User: How does a binder grip a patch crowded with aspartate, arginine and lysine, where polar groups must trade water for well-placed partners? My target is a bacterial addiction module toxin of the HicA family, and the binder is a nanobody.

Target: MIHHLKNTPVRKLIRALEQDGFQYRKRKGSQRVYRHPDGRRVVIHYYHAKDTLPPGTLKSFLDGTKWNIDDLKRLRLRRTS

Starting nanobody: QVQLVESGGGLVQAGGSLRLSCAASGSSFYISRSGWYRQAPGKERELVAAIYSSGYTKYADSVKGRFTISRDNAKNTVYLQMNSLKPEDTAVYYCNFILVSYRDGRPIVEEYWGKGTPVTVSS

Modelled complex:
């Protein structure tokens, strides 16, 4: 999972969150909180939309999304087929 | 408009098994989460089991090891296999779907509830 997204800019991760139905809730410095009506909660830390997430931070982000490989394809974070 | 079709409830002796199913009719949506809640008389509705699109599952502590949630994505159907049933499992069971659809590329998230399926476990 992580290896598919190592160099993905944060702007693409945020677009994927929004397309999955997550809603922006609040900001604290570089920390931004997104919530989904299904009960999922994701925190993402960045300063610039072009940034990428370090592996540990990316793992924490992905754990919060509960995305699998099919979700990555649906959300255009990985090629289909 | 999405409709939910529930089946599988009824009366069963303690120690027995039941399998609940719930199918979401319609198309042009993505199932974000589906699952089952239950409500016994005089009690609040509680989560029993949920399954996310990823396959991640969540269970109430009181049913872990006895109940199994599963799904058939081709049929938009979620199942609850209830084994080793106890009188304390007596309740009305409600299936629940959280769906994502798109209008002009914008996500619309909606929650649907079944009418409820009575389950009675006698001693």
């Amino acid at each position: 999972m992580i290896h598919h997204l190592k160099n993905t800019p944060v702007r693409k991760l945020i677009r994927a969150l929004e397309q999955d139905g997550f809603q922006y809730r609040k900001r604290k410095g570089s920390q931004r909180v997104y919530r989904h009506p299904d009960g999922r909660r994701v925190v993402i830390h960045y300063y610039h939309a072009k940034d990428t997430l370090p592996p540990g931070t990316l793992k924490s982000f992905l754990d919060g999304t509960k995305w699998n490989i099919d979700d990555l394809k649906r959300l255009r974070l990985r090629r289909t087929s | 408009q999405v409709q939910l079709v529930e089946s599988g409830g009824g009366l069963v002796q303690a120690g027995g098994s039941l399998r609940l199913s719930c199918a979401a009719s319609g198309s042009s949506f993505y199932i974000s989460r589906s699952g089952w809640y239950r409500q016994a008389p005089g009690k609040e509705r509680e989560l029993v089991a949920a399954i996310y699109s990823s396959g991640y599952t969540k269970y109430a502590d009181s049913v872990k090891g006895r109940f199994t949630i599963s799904r058939d994505n081709a049929k938009n159907t979620v199942y609850l296999q209830m084994n080793s049933l106890k009188p304390e499992d007596t309740a009305v069971y409600y299936c629940n779907f959280i769906l994502v659809s798109y209008r002009d590329g914008r996500p619309i998230v909606e929650e649907y509830w079944g009418k409820g399926t009575p389950v009675t476990v006698s001693s």

Reply: It needs hydrogen bonds that repay the lost water, along with close packing. In the starting model, CDR1 meets target D38, R40, D71 and R74, CDR2 meets target D38, R40 and K66, and CDR3 lies across target Q19, G21, P37 and D38. Numbering is sequential along each chain, with no antibody scheme. Every structure and change in binding here is predicted, not measured.

User: What does S32Q/S54Y/Y102Q do to the nanobody?

Reply: This variant comes out far behind the start in the prediction. Originally, S32 in CDR1 hydrogen-bonds to target D38 and R40, S54 in CDR2 to the target's K66 backbone, and Y102 in CDR3 to its Q19 backbone. The variant cannot be placed reliably, so its contacts are unknown, and no single edit can be blamed.

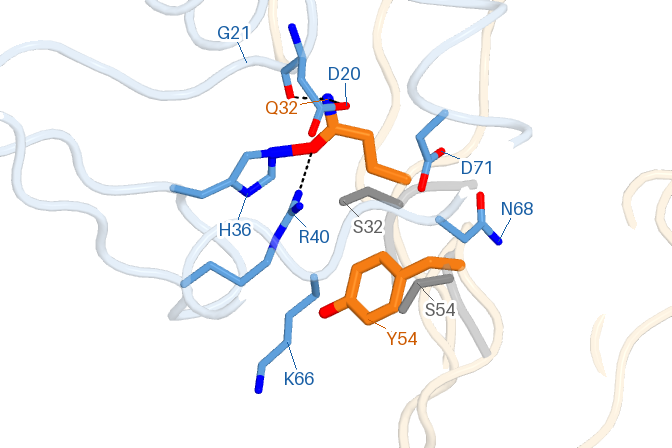
S54Y and S32Q near target D20, R40, K66 and D71, with old side chains gray, new ones orange and target residues blue. Only one of the repeated predictions is pictured each time, with dashes for its possible hydrogen bonds; the text counts only contacts that most of the models share.

User: And S32Y alone?

Reply: Computed binding goes down sharply. No dependable pose emerges to show what replaces serine's bonds to target D38 and R40. Tyrosine also has a hydroxyl, but holds it much farther out on a bulky ring, which probably does not fit here.

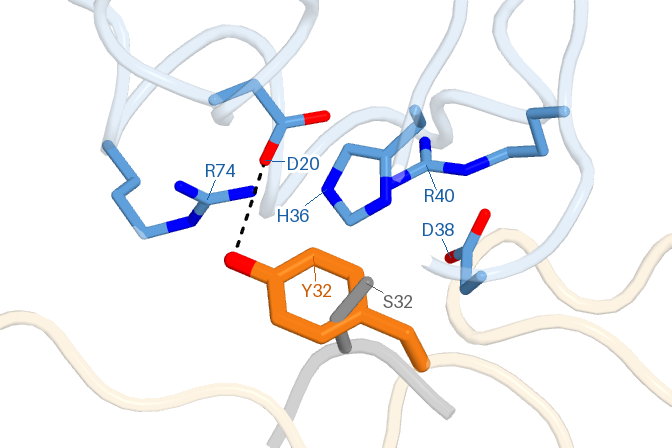
S32Y beside target D20, H36, D38, R40 and R74.

User: What about Y30W/S32G/Y52G?

Reply: It is a much poorer predicted binder. In the start, binder Y30 hydrogen-bonds to target D71 and R74, while binder Y52 bonds to the target's D38 backbone and rests against D38 and R40. The edits remove both hydroxyls and that of S32, a plausible combined cost, though the new arrangement is too uncertain to read.

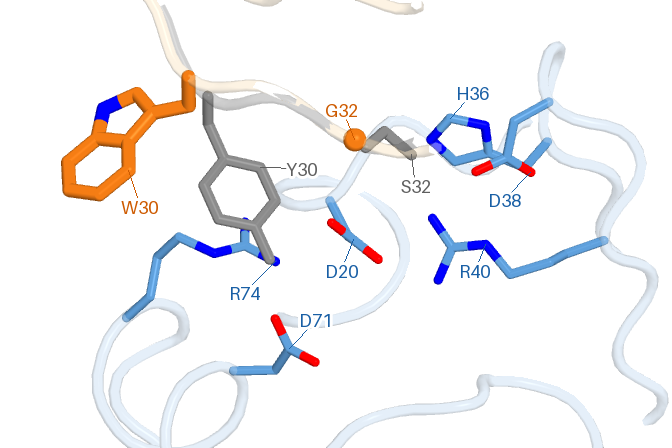
Y30W and S32G near target D38, R40, D71 and R74, with the variant laid onto the earlier pose.

User: How does Y52T fare?

Reply: It underperforms in silico. Threonine makes no lasting contact where tyrosine engaged target D38 and R40, and binder S32 loses its bond to R40. Binder V100 newly touches target D20, without making up the difference. Threonine seems too short to deliver its hydroxyl to the target backbone.

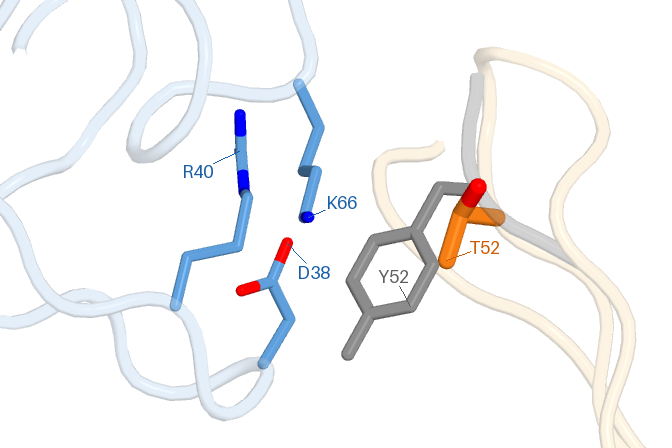
Y52T with target D38, R40 and K66.

User: What happens with R33Y/S54R/Y102T?

Reply: The combination is expected to hurt badly, so the start remains the working design. R33 in CDR1 lies against target D38 and bonds to its backbone, while binder S54 and Y102 bond to the backbone at target K66 and Q19. Replacing them together leaves no trustworthy pose, and their effects cannot be separated.

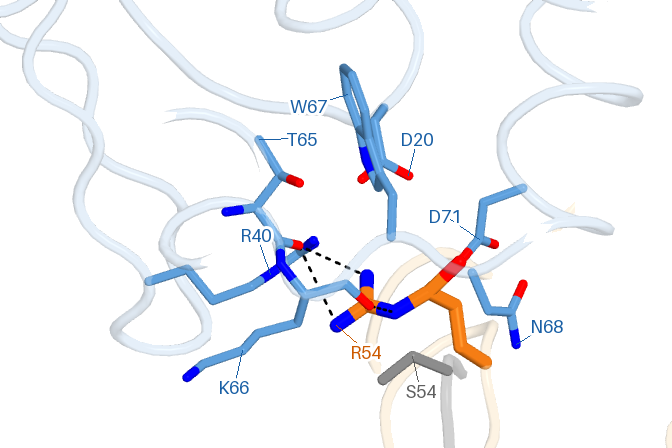
S54R near target T65, K66, W67, N68 and D71.

User: And S53H/S54N/V100I?

Reply: This variant comes out ahead in the prediction and becomes the working design. In CDR2, N54 keeps serine's bond to the target's K66 backbone and adds packing there, while H53, like serine before it, only grazes target N68 and D71. In CDR3, I100 settles against target D20, which valine hardly reached. Binder S32 loses its bond to target R40. The slightly longer side chains at 54 and 100 may fill gaps, but neither edit is isolated.

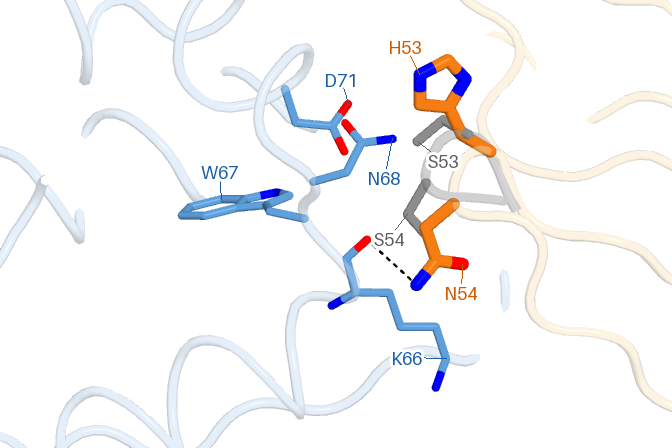
S54N and S53H beside target K66, W67, N68 and D71.

User: What does I31V do?

Reply: Computed binding stays about level, and the edit is not kept. Neither side chain at this CDR1 position makes a persistent target contact, which may explain the tolerance. Binder S32 regains its bond to target R40 without evident benefit.

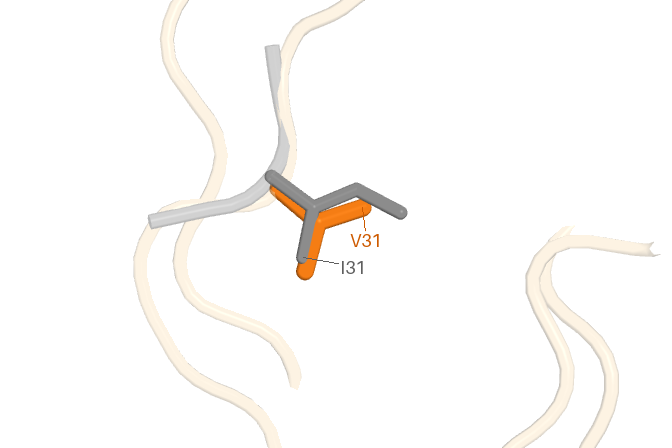
I31V, with no target residue close enough to draw.

User: How about S101Y?

Reply: It is expected neither to help nor to hurt, so S101 stays. Both serine and tyrosine lack a steady target partner at this CDR3 position, so the ring apparently adds no useful surface. Elsewhere, binder H53 picks up packing against target K66.

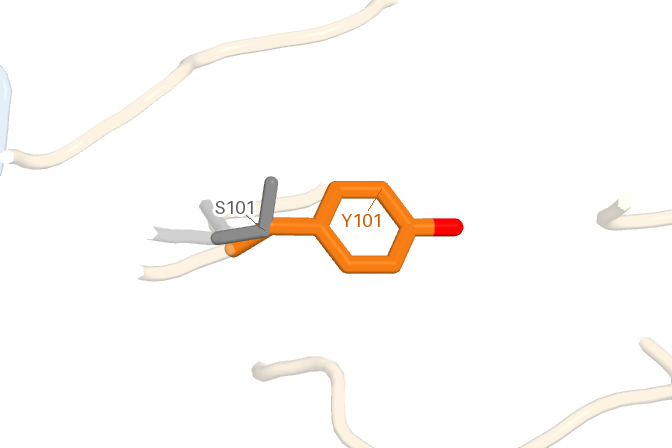
S101Y, with no target residue within drawing range.

User: What comes of Y30N/I100V/Y102F?

Reply: The variant falls far behind the working design in the prediction. Binder N30 loses tyrosine's hold on target D71 and R74. Binder V100 touches target H36 and D38 instead of D20, and binder F102, lacking the hydroxyl that bonded to target Q19, lies against D20. Binder R33 and Y52 also lose their bonds to the target's D38 backbone, suggesting that the whole interface shifts.

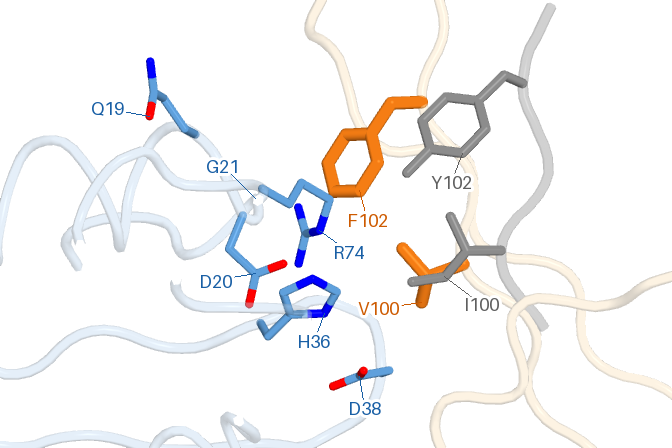
Y102F and I100V near target Q19, D20, H36 and D38, with the old binder laid onto the new pose.

User: And R33H by itself?

Reply: It underperforms severely in silico. Arginine runs alongside target D38 and bonds to its backbone, whereas the histidine variant has no reliable placement. Histidine is shorter and mostly neutral, so it probably lacks the reach, and perhaps the charge, that suits this aspartate-bearing loop.

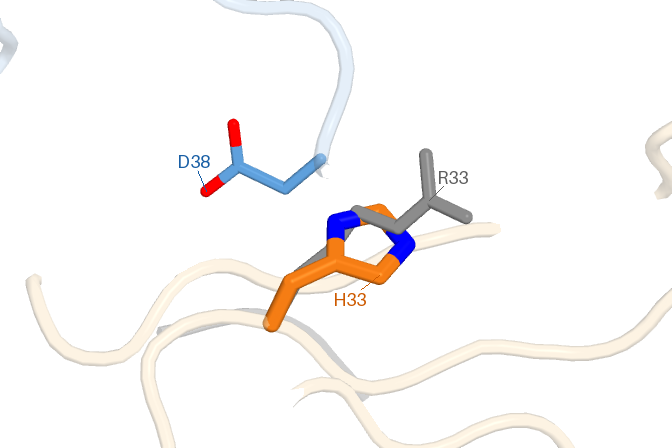
R33H beside target D38.

User: What about Y30R/Y102H/P107E?

Reply: Computed binding drops steeply. The edits replace the tyrosines bonded to target D71, R74 and Q19, along with the CDR3 proline resting on Q19. The new contacts are unresolved. Charge repulsion from target R74 and the loss of proline's rigidity are possible causes, but untested.

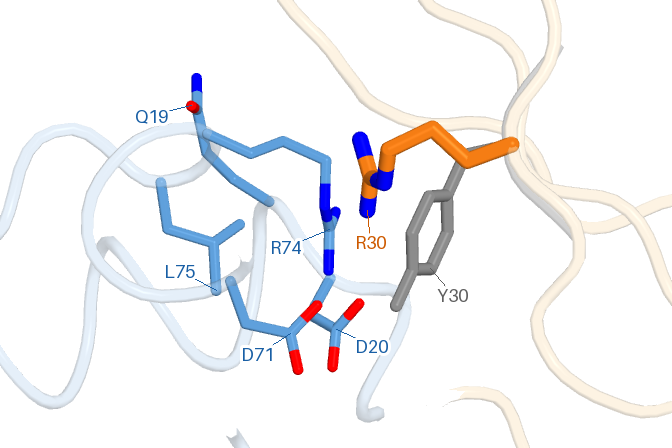
Y30R near target D20, D71, R74 and L75, with the variant laid onto the earlier pose.

User: How does I31V/L99V/E111K do?

Reply: It is a better predicted binder, and all three edits enter the working design. Binder positions 31 and 99 have no stable target contact before or after. In CDR3, E111 had none either, but K111 leans on target P37 and bonds to its backbone. Lysine can donate a hydrogen bond to a carbonyl, which charged glutamate cannot. That is the likeliest explanation, given that I31V alone changes little, though L99V could contribute indirectly.

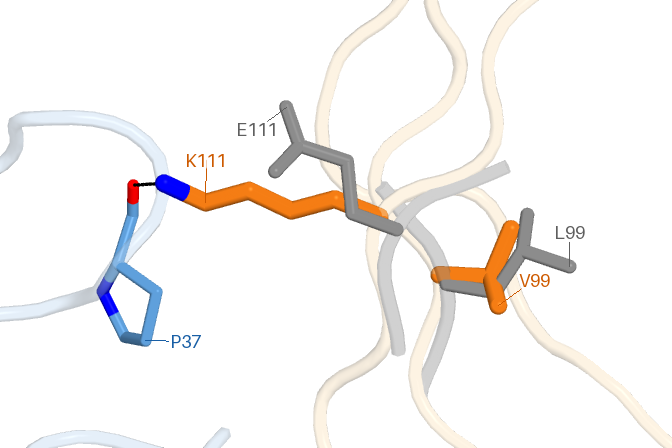
E111K and L99V with target P37.

User: What if H53S restores the original serine?

Reply: That outperforms the working design in silico and is carried forward. By this stage, binder H53 bonds to target R40 and D71 and touches W67. Serine also bonds to D71, and its backbone bonds to target N68. Binder N54 now uses its own backbone to bond with that of target K66, while binder Y30 loses its bond to D71. The smaller residue may let CDR2 seat its backbone more closely, which hints that the earlier S53H/S54N/V100I gain came from the other edits.

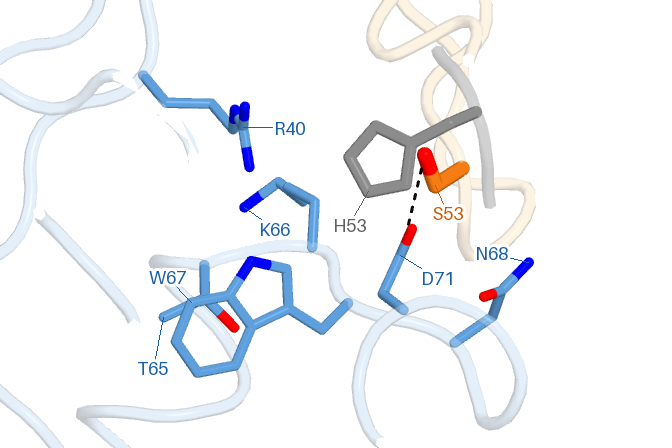
H53S among target R40, K66, W67, N68 and D71.

User: And S32R/S53K/Y56W?

Reply: These edits are expected to hurt greatly. The binder's small serines bond to target D38, N68 and D71, and its Y56 rests on target K66. Positive side chains might seem natural partners for aspartates, yet no credible pose results. Crowding is a reasonable guess, since all three residues grow.

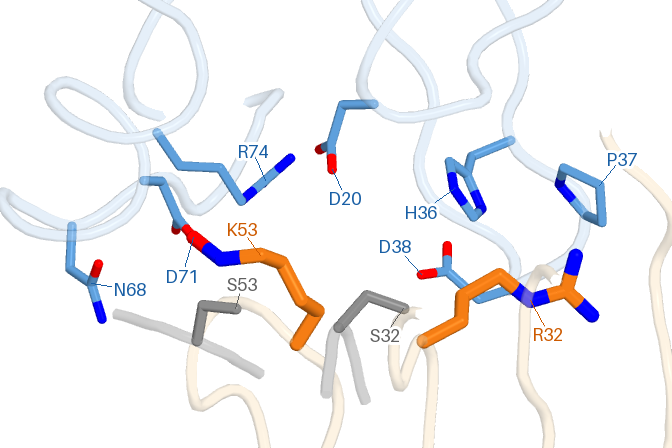
S32R and S53K near target D20, D38, N68 and D71.

User: What does Y52H do?

Reply: It makes a far poorer predicted binder. Tyrosine bonds to the target's D38 backbone and now lies against R40 and K66, whereas histidine only brushes D38 and R40. The bonds gained at binder 53 and 54 with H53S vanish, as does the bond from 53 to target D71, although older bonds return at binder 30, 32 and 54. Together with Y52T, this suggests that the position needs tyrosine's full reach.

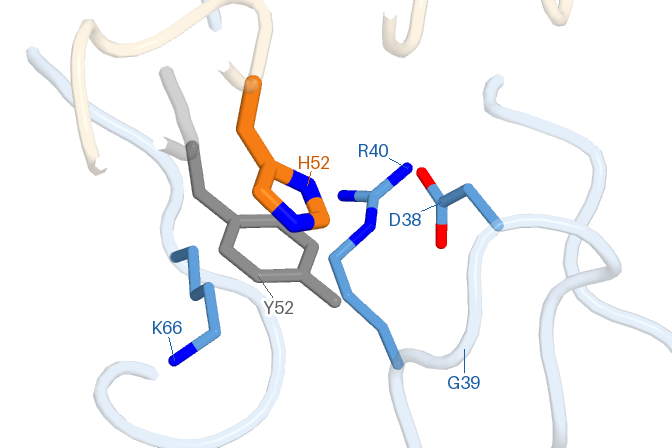
Y52H beside target D38, G39, R40 and K66.

User: How about N54S/G105P/P107D?

Reply: The prediction puts it far behind. Binder N54 nestles against target K66 and N68, binder G105 skims target Q19, and binder P107 covers target Q19 and G21. Removing a glycine and moving a proline could reshape CDR3, but without a reliable pose the cause stays open.

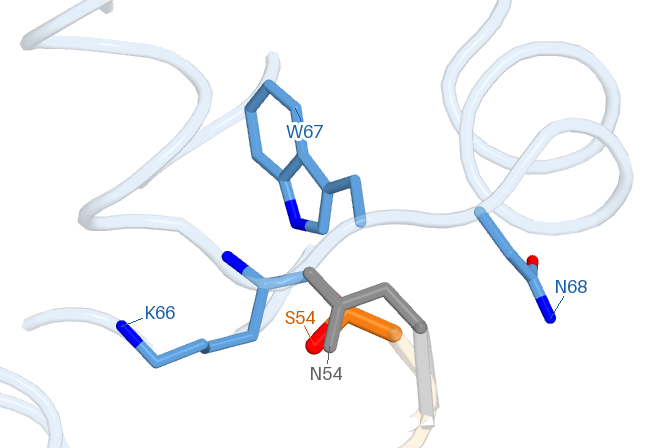
N54S near target K66, W67 and N68, with the variant laid onto the earlier pose.

User: And Y102F alone?

Reply: Computed binding goes down, so tyrosine stays. In the working design, Y102 bonds to the target's Q19 backbone and to R74, and also rests against that arginine. Phenylalanine keeps only a glancing contact with Q19. Since the residues differ by just a hydroxyl, that group appears both to supply the bonds and to hold the ring in place.

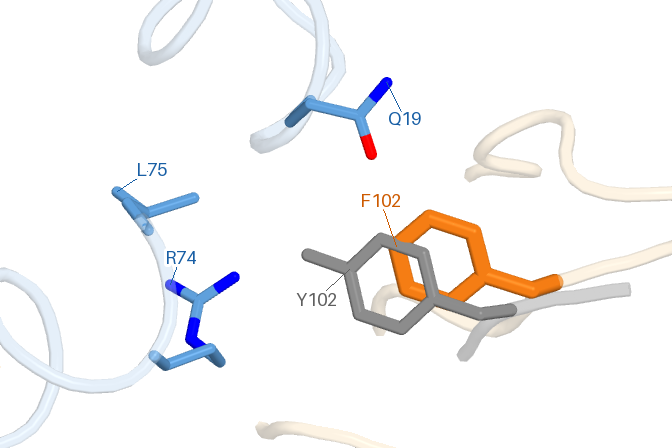
Y102F with target Q19, R74 and L75.

User: Which design is best overall?

Reply: The one carrying I31V/S54N/L99V/V100I/E111K, with position 53 back at serine. It is a far better predicted binder than the start, and its interface is modelled with confidence.

Final nanobody: QVQLVESGGGLVQAGGSLRLSCAASGSSFYVSRSGWYRQAPGKERELVAAIYSNGYTKYADSVKGRFTISRDNAKNTVYLQMNSLKPEDTAVYYCNFIVISYRDGRPIVEKYWGKGTPVTVSS

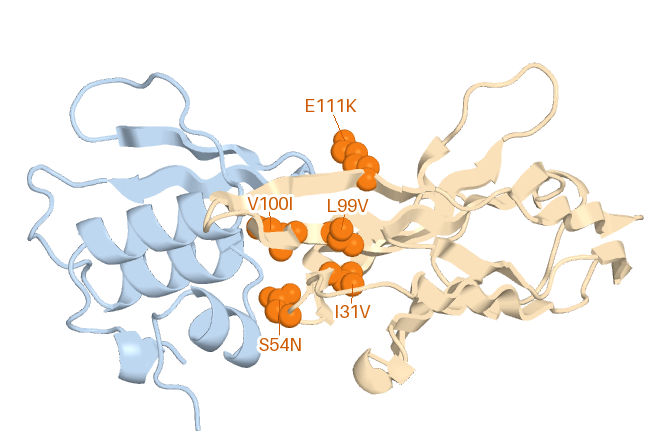
The whole final complex, with the target pale blue, the binder pale orange and side chains that differ from the start as orange spheres.

User: So what does this target want from a binder?

Reply: The predictions favor hydrogen bonds to its exposed backbone, supported by packing. Binder R33 and Y52 reach the backbone at target D38, binder Y102 at target Q19, binder N54 at target K66, and binder K111 at target P37. Single edits support a long arginine at 33, tyrosines at 52 and 102, and small serines at 32 and 53, facing target D38 and D71.

The evidence for the binder's N54, I100 and K111 comes only from combined edits, as does that for keeping its Y30, Y56 and P107, whose rings cover target R74, K66 and Q19 respectively. Binder I98, I100 and V109 add aliphatic packing around target D38, D20, H36 and P37.

The predictions disfavor bulk at binder 32 and 53, shorter side chains at 33 and 52, and loss of the hydroxyl at 102. Despite the site's many charges, a side chain seems to help only when its size and reach put the polar group where the target can use it.